Researcher: The binder covers a patch of strands and adjoining loops on a bacterial DUF503 domain-containing protein.

The target sequence is: MVVAVLELTLTFYAESLKDKRSVVKRVLSRARSEFNVSAAEVDELDNPGGAVVAFSSVGSDRRYLEGQIMKLEEFVDRLEIAEIVDAHRELLNL

The starting nanobody is: QVQLVESGGGLVQAGGSLRLSCAASGITGRIVQRGWYRQAPGKERELVAGIYIGSGKIYYADSVKGRFTISRDNAKNTVYLQMNSLKPEDTAVYYCAANILGDKLKVYWGQGTQVTVSS

In silico complex, binder last:
């Protein structure tokens, strides 16, 4: 089986840490509604202008999963909620 | 080591102007975002204005729109905050911030500069 991981480093404007949490929740919620992925904020929790979010999915077809995470990254970028400043992709054969 | 140094704070009468500066040094990555925050006594630190370095897109808090202008000088690694039509409500410690991407993203803060607006 194959596990795909996409890690995105985001920047955005939020008035406070509370408002940042709302921005990140919106990104994660929109991604989960369009893609069959698990999603969470995984780093920079105290950074009011940035976050690191990660997504994962599992399947049997490596090329399908590669395409899915590329489409997911493009989707997050097109939301215009945040700027993606770094992306990390990994596929694990288990 | 990354250092951010604010300057330009002080005491000013309501309706007056101040220009804050924030110079960055010791940068060991890519600056992706610069901003100004403020914190009044007993209140949470809040974003005032920001710039995405790549796109150049600018943000202002509603409370300062039309009165404050953020700008940058890339050659000096410096951002500015021009504050016009100052009000007593603008009294706070003003901090500059930089989000810098090295191996990972990290936010850096200056030490702060006091702005006091008197009636």
């Amino acid at each position: 089986m194959v596990v795909a991981v996409l890690e995105l480093t985001l920047t955005f404007y939020a008035e406070s840490l509370k408002d940042k949490r709302s921005v990140v929740k919106r990104v994660l919620s929109r991604a989960r509604s369009e893609f069959n992925v698990s999603a969470a904020e995984v780093d920079e929790l105290d950074n009011p202008g940035g976050a690191v979010v990660a997504f994962s999915s599992v399947g049997s077809d490596r090329r399908y999963l590669e395409g899915q995470i590329m489409k997911l990254e493009e989707f997050v970028d097109r939301l215009e909620i945040a700027e993606i400043v770094d992306a990390h992709r990994e596929l694990l054969n288990l | 080591q990354v250092q951010l140094v604010e300057s330009g704070g002080g005491l000013v009468q309501a309706g007056g102007s101040l220009r804050l500066s924030c110079a960055a040094s010791g940068i060991t990555g890519r600056i992706v975002q610069r901003g100004w925050y403020r914190q009044a006594p007993g209140k949470e630190r809040e974003l005032v204005a920001g710039i995405y370095i790549g796109s150049g897109k600018i943000y202002y808090a509603d409370s300062v729109k039309g009165r404050f202008t953020i700008s940058r000088d890339n050659a000096k690694n410096t951002v500015y905050l021009q504050m016009n039509s100052l009000k007593p409500e603008d009294t706070a410690v003003y901090y500059c911030a930089a989000n810098i991407l090295g191996d990972k993203l990290k936010v850096y803060w200056g030490q702060g500069t006091q702005v006091t607006v008197s009636s």

How do they meet?

Modeller: All complexes here are modelled, and all outcomes are predictions drawn from them, not measurements. Numbering runs sequentially along each chain, without an antibody scheme. The binder's CDR loops and part of its framework cover target strand residues Thr9, Thr11, Glu83 and Val85, a loop around Tyr13, and another around Asn47. Each trial alters the best design so far, the template.

Researcher: What does Q33N+G54R+V107L do?

Modeller: It ranks lower than the start. In CDR1, Asn33 still touches target Tyr13 but lacks Gln33's hydrogen bond to the Phe12 backbone. Binder Arg54 finds no stable partner, while Leu107 reaches target Pro48 as binder Trp109 loses it. No single edit can be blamed.

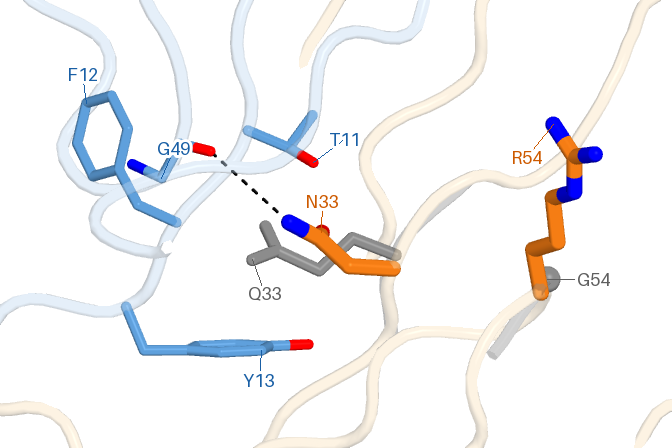
Q33N and G54R, with old side chains gray, new ones orange, and target Thr11, Phe12, Tyr13 and Gly49 blue. These views use one predicted model apiece and draw its polar contacts as dashes; the text counts only contacts that most of the models share.

Researcher: And Y59V+L101N+L105S?

Modeller: Predicted affinity falls sharply. In the template, Tyr59 contacts target Tyr13 and Glu15, Leu101 covers target Val85 and Asp86, and Leu105 lies against target Thr9, Thr11, Glu44 and Gly50. The variant cannot be placed reliably, so lost nonpolar packing is only a plausible explanation.

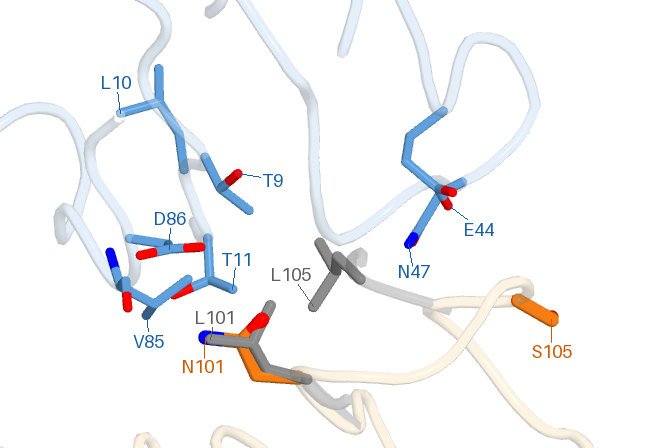
L105S and L101N laid onto the template's pose, with target Thr9, Thr11, Val85 and Asp86.

Researcher: How does N99L fare in CDR3?

Modeller: It ranks about level, so the template stays. A hydrogen bond to target Asn47 gives way to packing on Thr11. Backbone hydrogen bonds appear elsewhere while some framework contacts vanish, perhaps cancelling out.

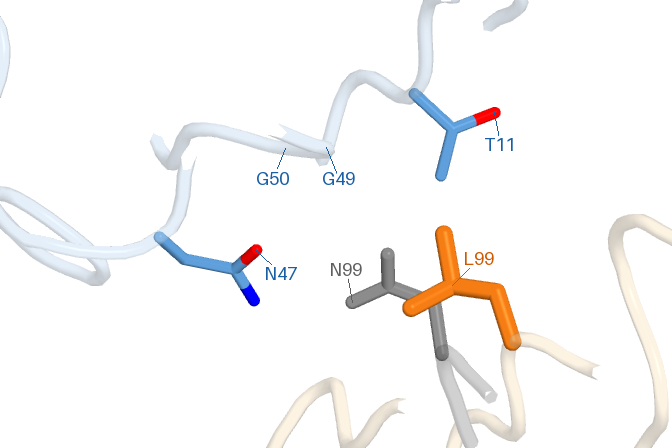
N99L with target Thr11, Asn47, Gly49 and Gly50.

Researcher: What about Q33S?

Modeller: It underperforms in silico. Gln33 reaches the target's Phe12 backbone and Tyr13, whereas serine holds no lasting contact, probably because it is too short.

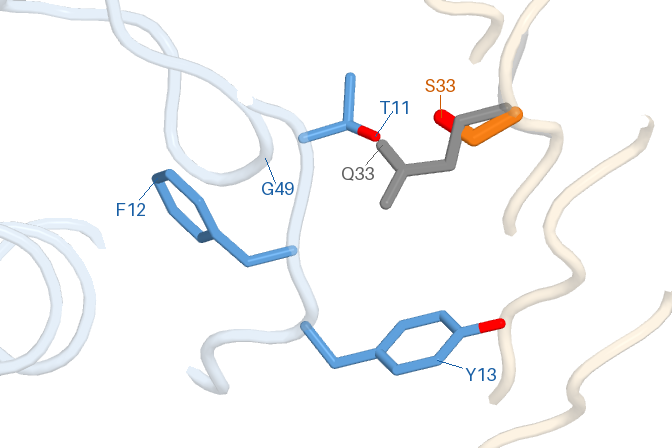
Q33S with target Thr11, Phe12, Tyr13 and Gly49.

Researcher: And K106N, in CDR3?

Modeller: The calculation disfavors it. Both side chains only graze target Glu44 and Asn47, so the contacts do not explain the result.

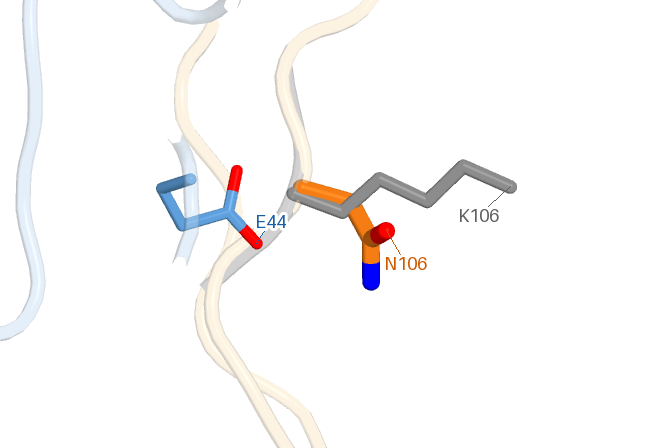
K106N with target Glu44.

Researcher: What happens with Q33E?

Modeller: It is expected to reduce affinity. Glu33 packs against target Thr11 and Tyr13, but its hydrogen bond goes to Thr11 instead of the Phe12 backbone. Glutamate lacks the amide's hydrogen-bond donor, and partly burying its charge may be costly.

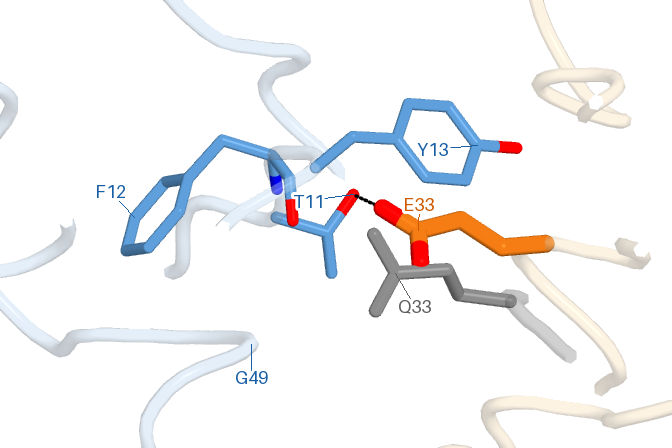
Q33E with target Thr11, Phe12, Tyr13 and Gly49.

Researcher: And next door, V32Y?

Modeller: That ranks lower. Tyrosine rests on target Val85 as valine does, but binder Arg30 loses its hydrogen bond to the Val85 backbone. Binder Tyr52 and Ser55 also lose contacts with target Thr11 and Glu83, respectively. The bulky ring may displace its neighbours.

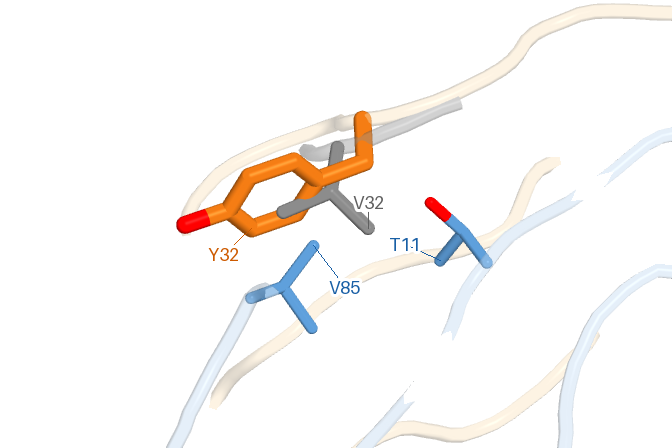
V32Y with target Thr11 and Val85.

Researcher: What comes of Y52I+Y59G+N99K?

Modeller: Predicted affinity falls. In CDR2, Ile52 keeps packing on target Tyr13 and Glu83 but gives up Thr11, Phe12 and a hydrogen bond to Tyr13. Gly59 scarcely meets target Tyr13 and loses Glu15. Lys99 forms hydrogen bonds to target Thr11, Phe12 and Gly49, apparently too little to offset the losses.

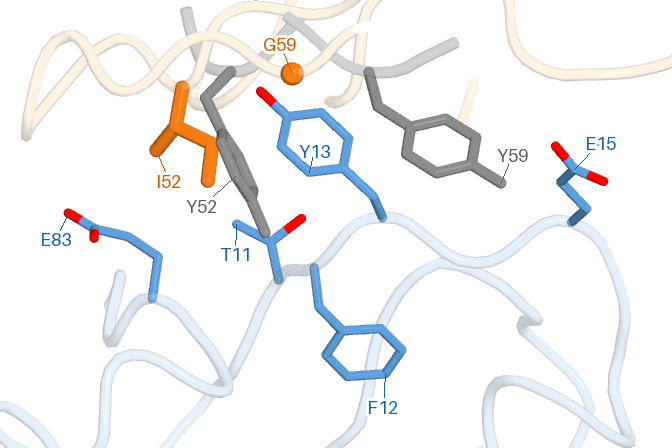
Y52I and Y59G with target Thr11, Phe12, Tyr13, Glu15 and Glu83.

Researcher: What about S55M, in CDR2?

Modeller: It outperforms the start in silico and becomes the template. Serine's hydrogen bond to target Glu83 is replaced by packing, plausibly because flexible methionine can lie along glutamate's nonpolar stem. Elsewhere, binder Val32 gains target Thr11, and the binder's framework Glu44 bonds to target Ser16 and the Leu17 backbone. Some contacts with target Tyr13 and Ala14 disappear, so the effect may not be purely local.

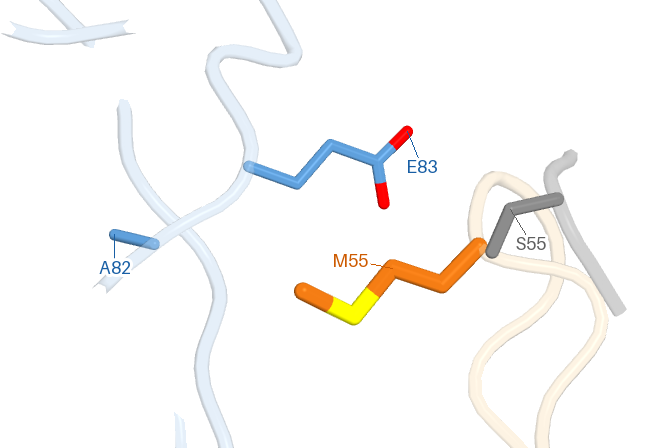
S55M with target Ala82 and Glu83.

Researcher: How does Y52L compare with that template?

Modeller: Predicted affinity is essentially unchanged, and the edit is not kept. Leucine preserves packing on target Phe12 and Tyr13 and adds Thr11, though binder Glu44 loses its hydrogen bonds. An aromatic ring seems dispensable here.

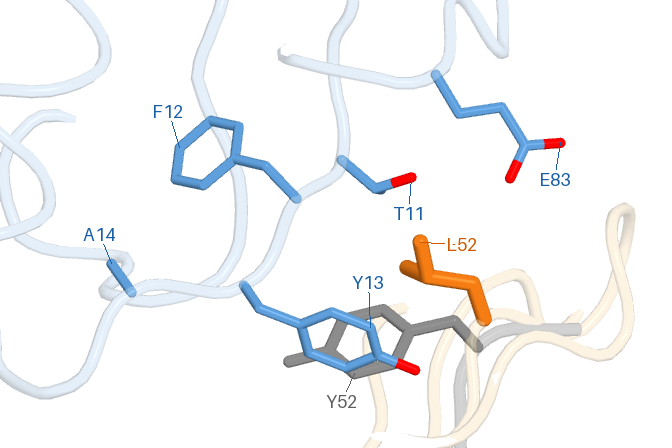
Y52L with target Thr11, Phe12 and Tyr13.

Researcher: And G54R by itself?

Modeller: It ranks lower. Glycine only brushes target Glu83, while arginine forms a salt bridge with it. However, binder Val32 loses target Thr11, and binder Glu44 loses target Ser16 and Leu17. The new charge pair may be worth less than the contacts it costs.

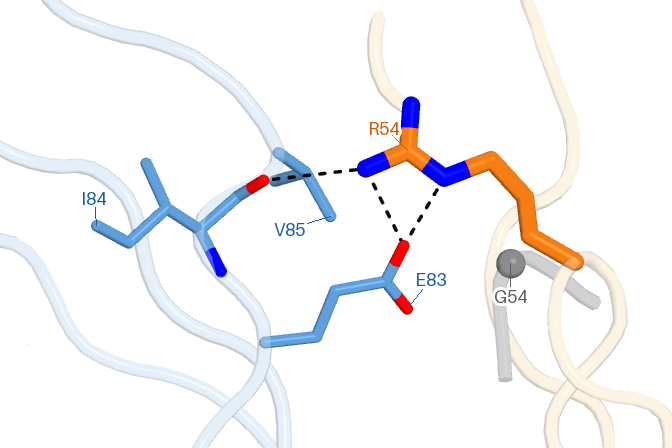
G54R with target Glu83, Ile84 and Val85.

Researcher: What does Q33N+R34M+K104R do?

Modeller: It is expected to enhance affinity, and all three edits join the template. Asn33 bonds to the backbone of target Gly49 instead of Phe12. Binder position 34 has no stable target contact before or after, and Arg104 keeps lysine's salt bridge to target Asp43. Credit cannot be divided, especially as Q33N also appears in the lower-ranked first trial.

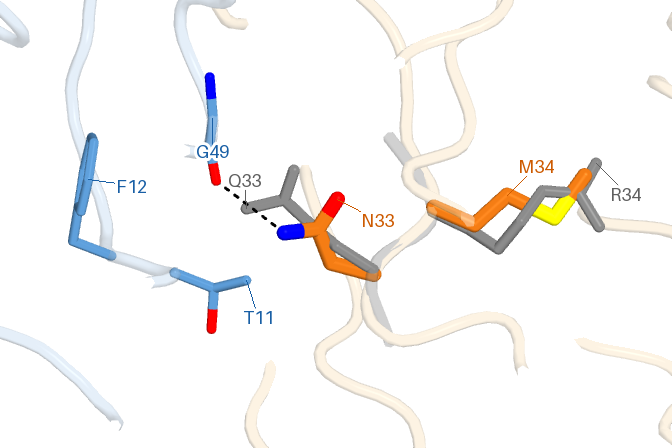
Q33N and R34M with target Thr11, Phe12 and Gly49.

Researcher: And N99Q+L105I+K106Y, all in CDR3?

Modeller: It ranks far lower. Gln99 trades target Asn47 for Thr11 and Gly49, Ile105 exchanges packing on target Glu44 for backbone hydrogen bonds, and Tyr106 finds no steady partner. The binder shifts, losing Asn33's bond to target Gly49, Tyr37's packing on target Pro48 and Leu47's backbone bond to target Glu15. That wider disturbance may explain the drop.

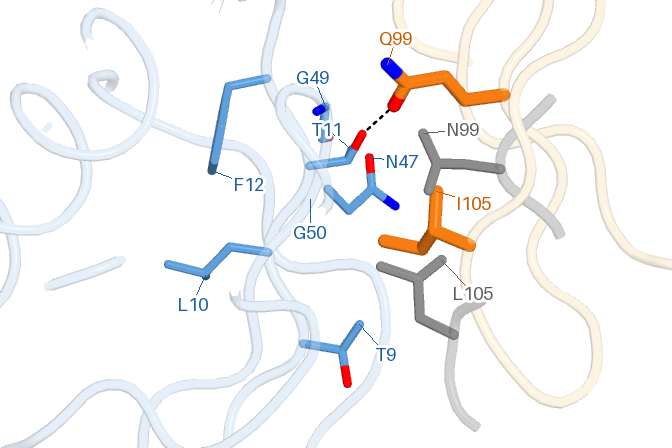
L105I and N99Q with target Thr9, Thr11, Asn47, Gly49 and Gly50.

Researcher: What about Y52I alone?

Modeller: The calculation disfavors it. Tyr52 packs against target Thr11 and Phe12 and bonds to the Phe12 and Tyr13 backbone, while isoleucine touches only Tyr13. Since leucine is tolerated on the previous template, isoleucine's branching near the backbone may be the difficulty.

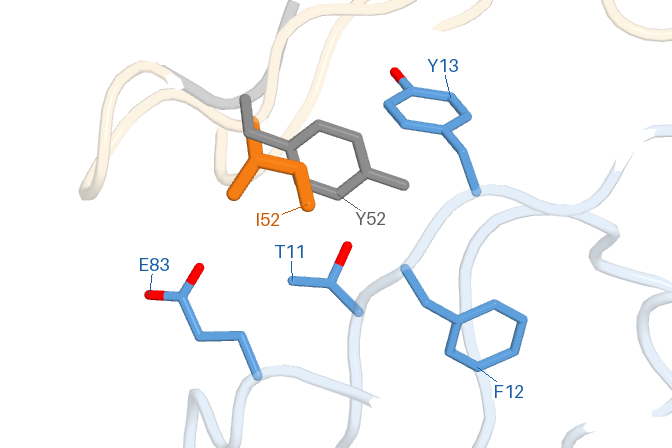
Y52I with target Thr11, Phe12, Tyr13 and Glu83.

Researcher: How does R104K+K106R+V107L fare?

Modeller: It underperforms in silico. Lys104 retains the salt bridge to target Asp43, position 106 still skims target Glu44, and Leu107 adds target Pro48 to its Asn47 contact. These contacts offer no clear cause.

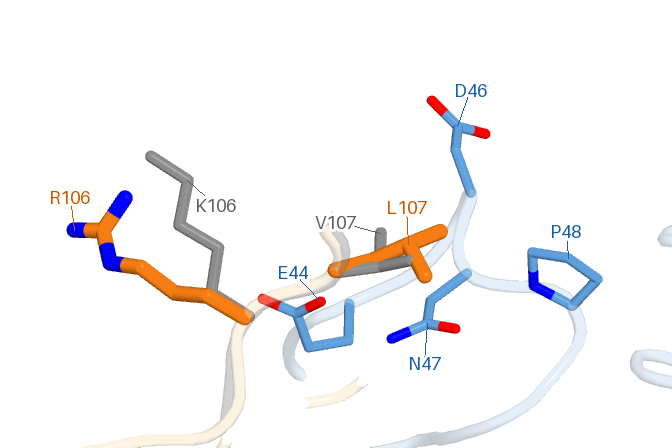
V107L and K106R with target Glu44, Asn47 and Pro48.

Researcher: And V32E?

Modeller: Predicted affinity falls steeply. Val32 sits against target Thr11 and Val85, and no dependable arrangement emerges with glutamate. A charge probably suits that largely nonpolar spot poorly.

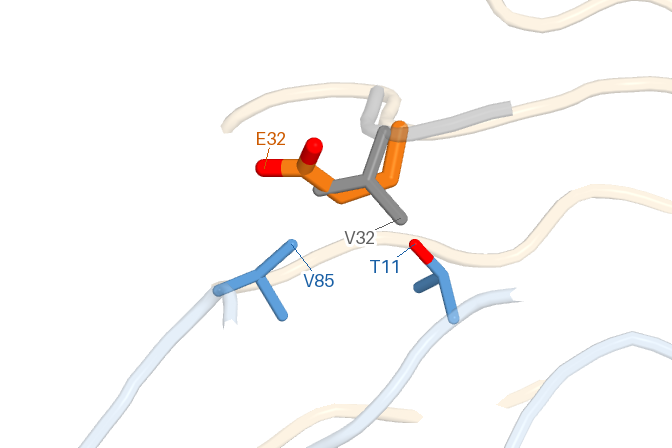
V32E with target Thr11 and Val85.

Researcher: What happens with R30Q+N33L+L105Y?

Modeller: It is strongly disfavored by the calculation. Gln30 and Leu33 lose the hydrogen bonds to the target backbone at Val85 and Gly49, and Tyr105 keeps target Thr9 but not Glu44 or Gly50. Binder Val32 and Leu101 also lose some packing. Any of these losses could contribute.

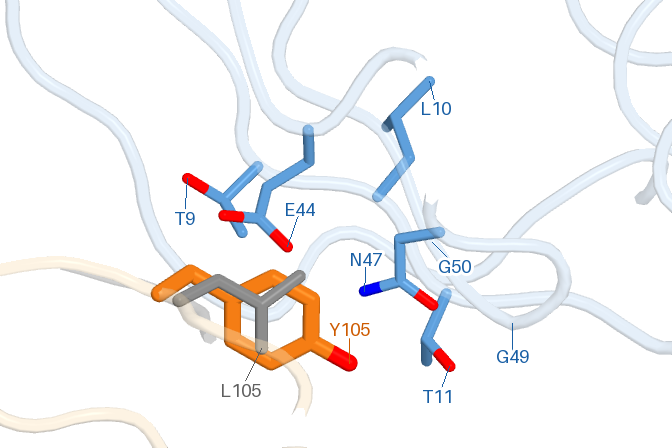
L105Y with target Thr9, Glu44 and Gly50.

Researcher: Which design ranks highest overall?

Modeller: The one carrying Q33N+R34M+S55M+K104R. It ranks far above the start, and its interface is predicted with confidence.

Its sequence is: QVQLVESGGGLVQAGGSLRLSCAASGITGRIVNMGWYRQAPGKERELVAGIYIGMGKIYYADSVKGRFTISRDNAKNTVYLQMNSLKPEDTAVYYCAANILGDRLKVYWGQGTQVTVSS

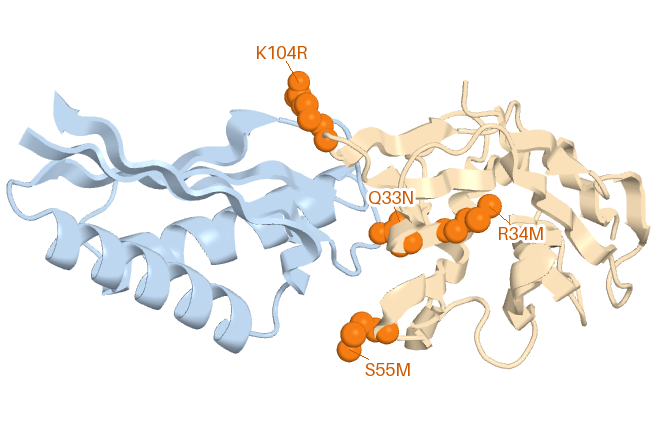
The whole final complex, with the target pale blue, the binder pale orange, and side chains that differ from the start as orange spheres.

Researcher: So what does this target want from a binder?

Modeller: The predictions favor nonpolar side chains of fitting size over the strands: compact Val32 on target Thr11 and Val85, Met55 along target Glu83, Leu101 on target Val85 and Asp86, and Leu105 by target Thr9. Binder position 52 suits tyrosine, or apparently leucine, against target Thr11 and Phe12, while Tyr59 covers target Tyr13. Support for Tyr59, Leu101 and Leu105 comes only from combined edits.

Around this packing, the favored design has polar partners: Arg30 and Asn33 for the target backbone at Val85 and Gly49, Asn99 for target Asn47, though leucine there ranks level, and a positive charge at 104 for target Asp43. The framework takes part too, with Tyr37 and Trp109 on target Pro48, Leu47 along target Tyr13 and Glu15, and Glu44 at target Ser16.

The predictions argue against glutamate or a large ring at binder position 32, serine or glutamate at 33, isoleucine at 52, arginine at 54, asparagine at 106, and replacing several packing residues at once. An added hydrogen bond or salt bridge does not ensure higher predicted affinity, so each is best weighed against what the rest of the interface loses.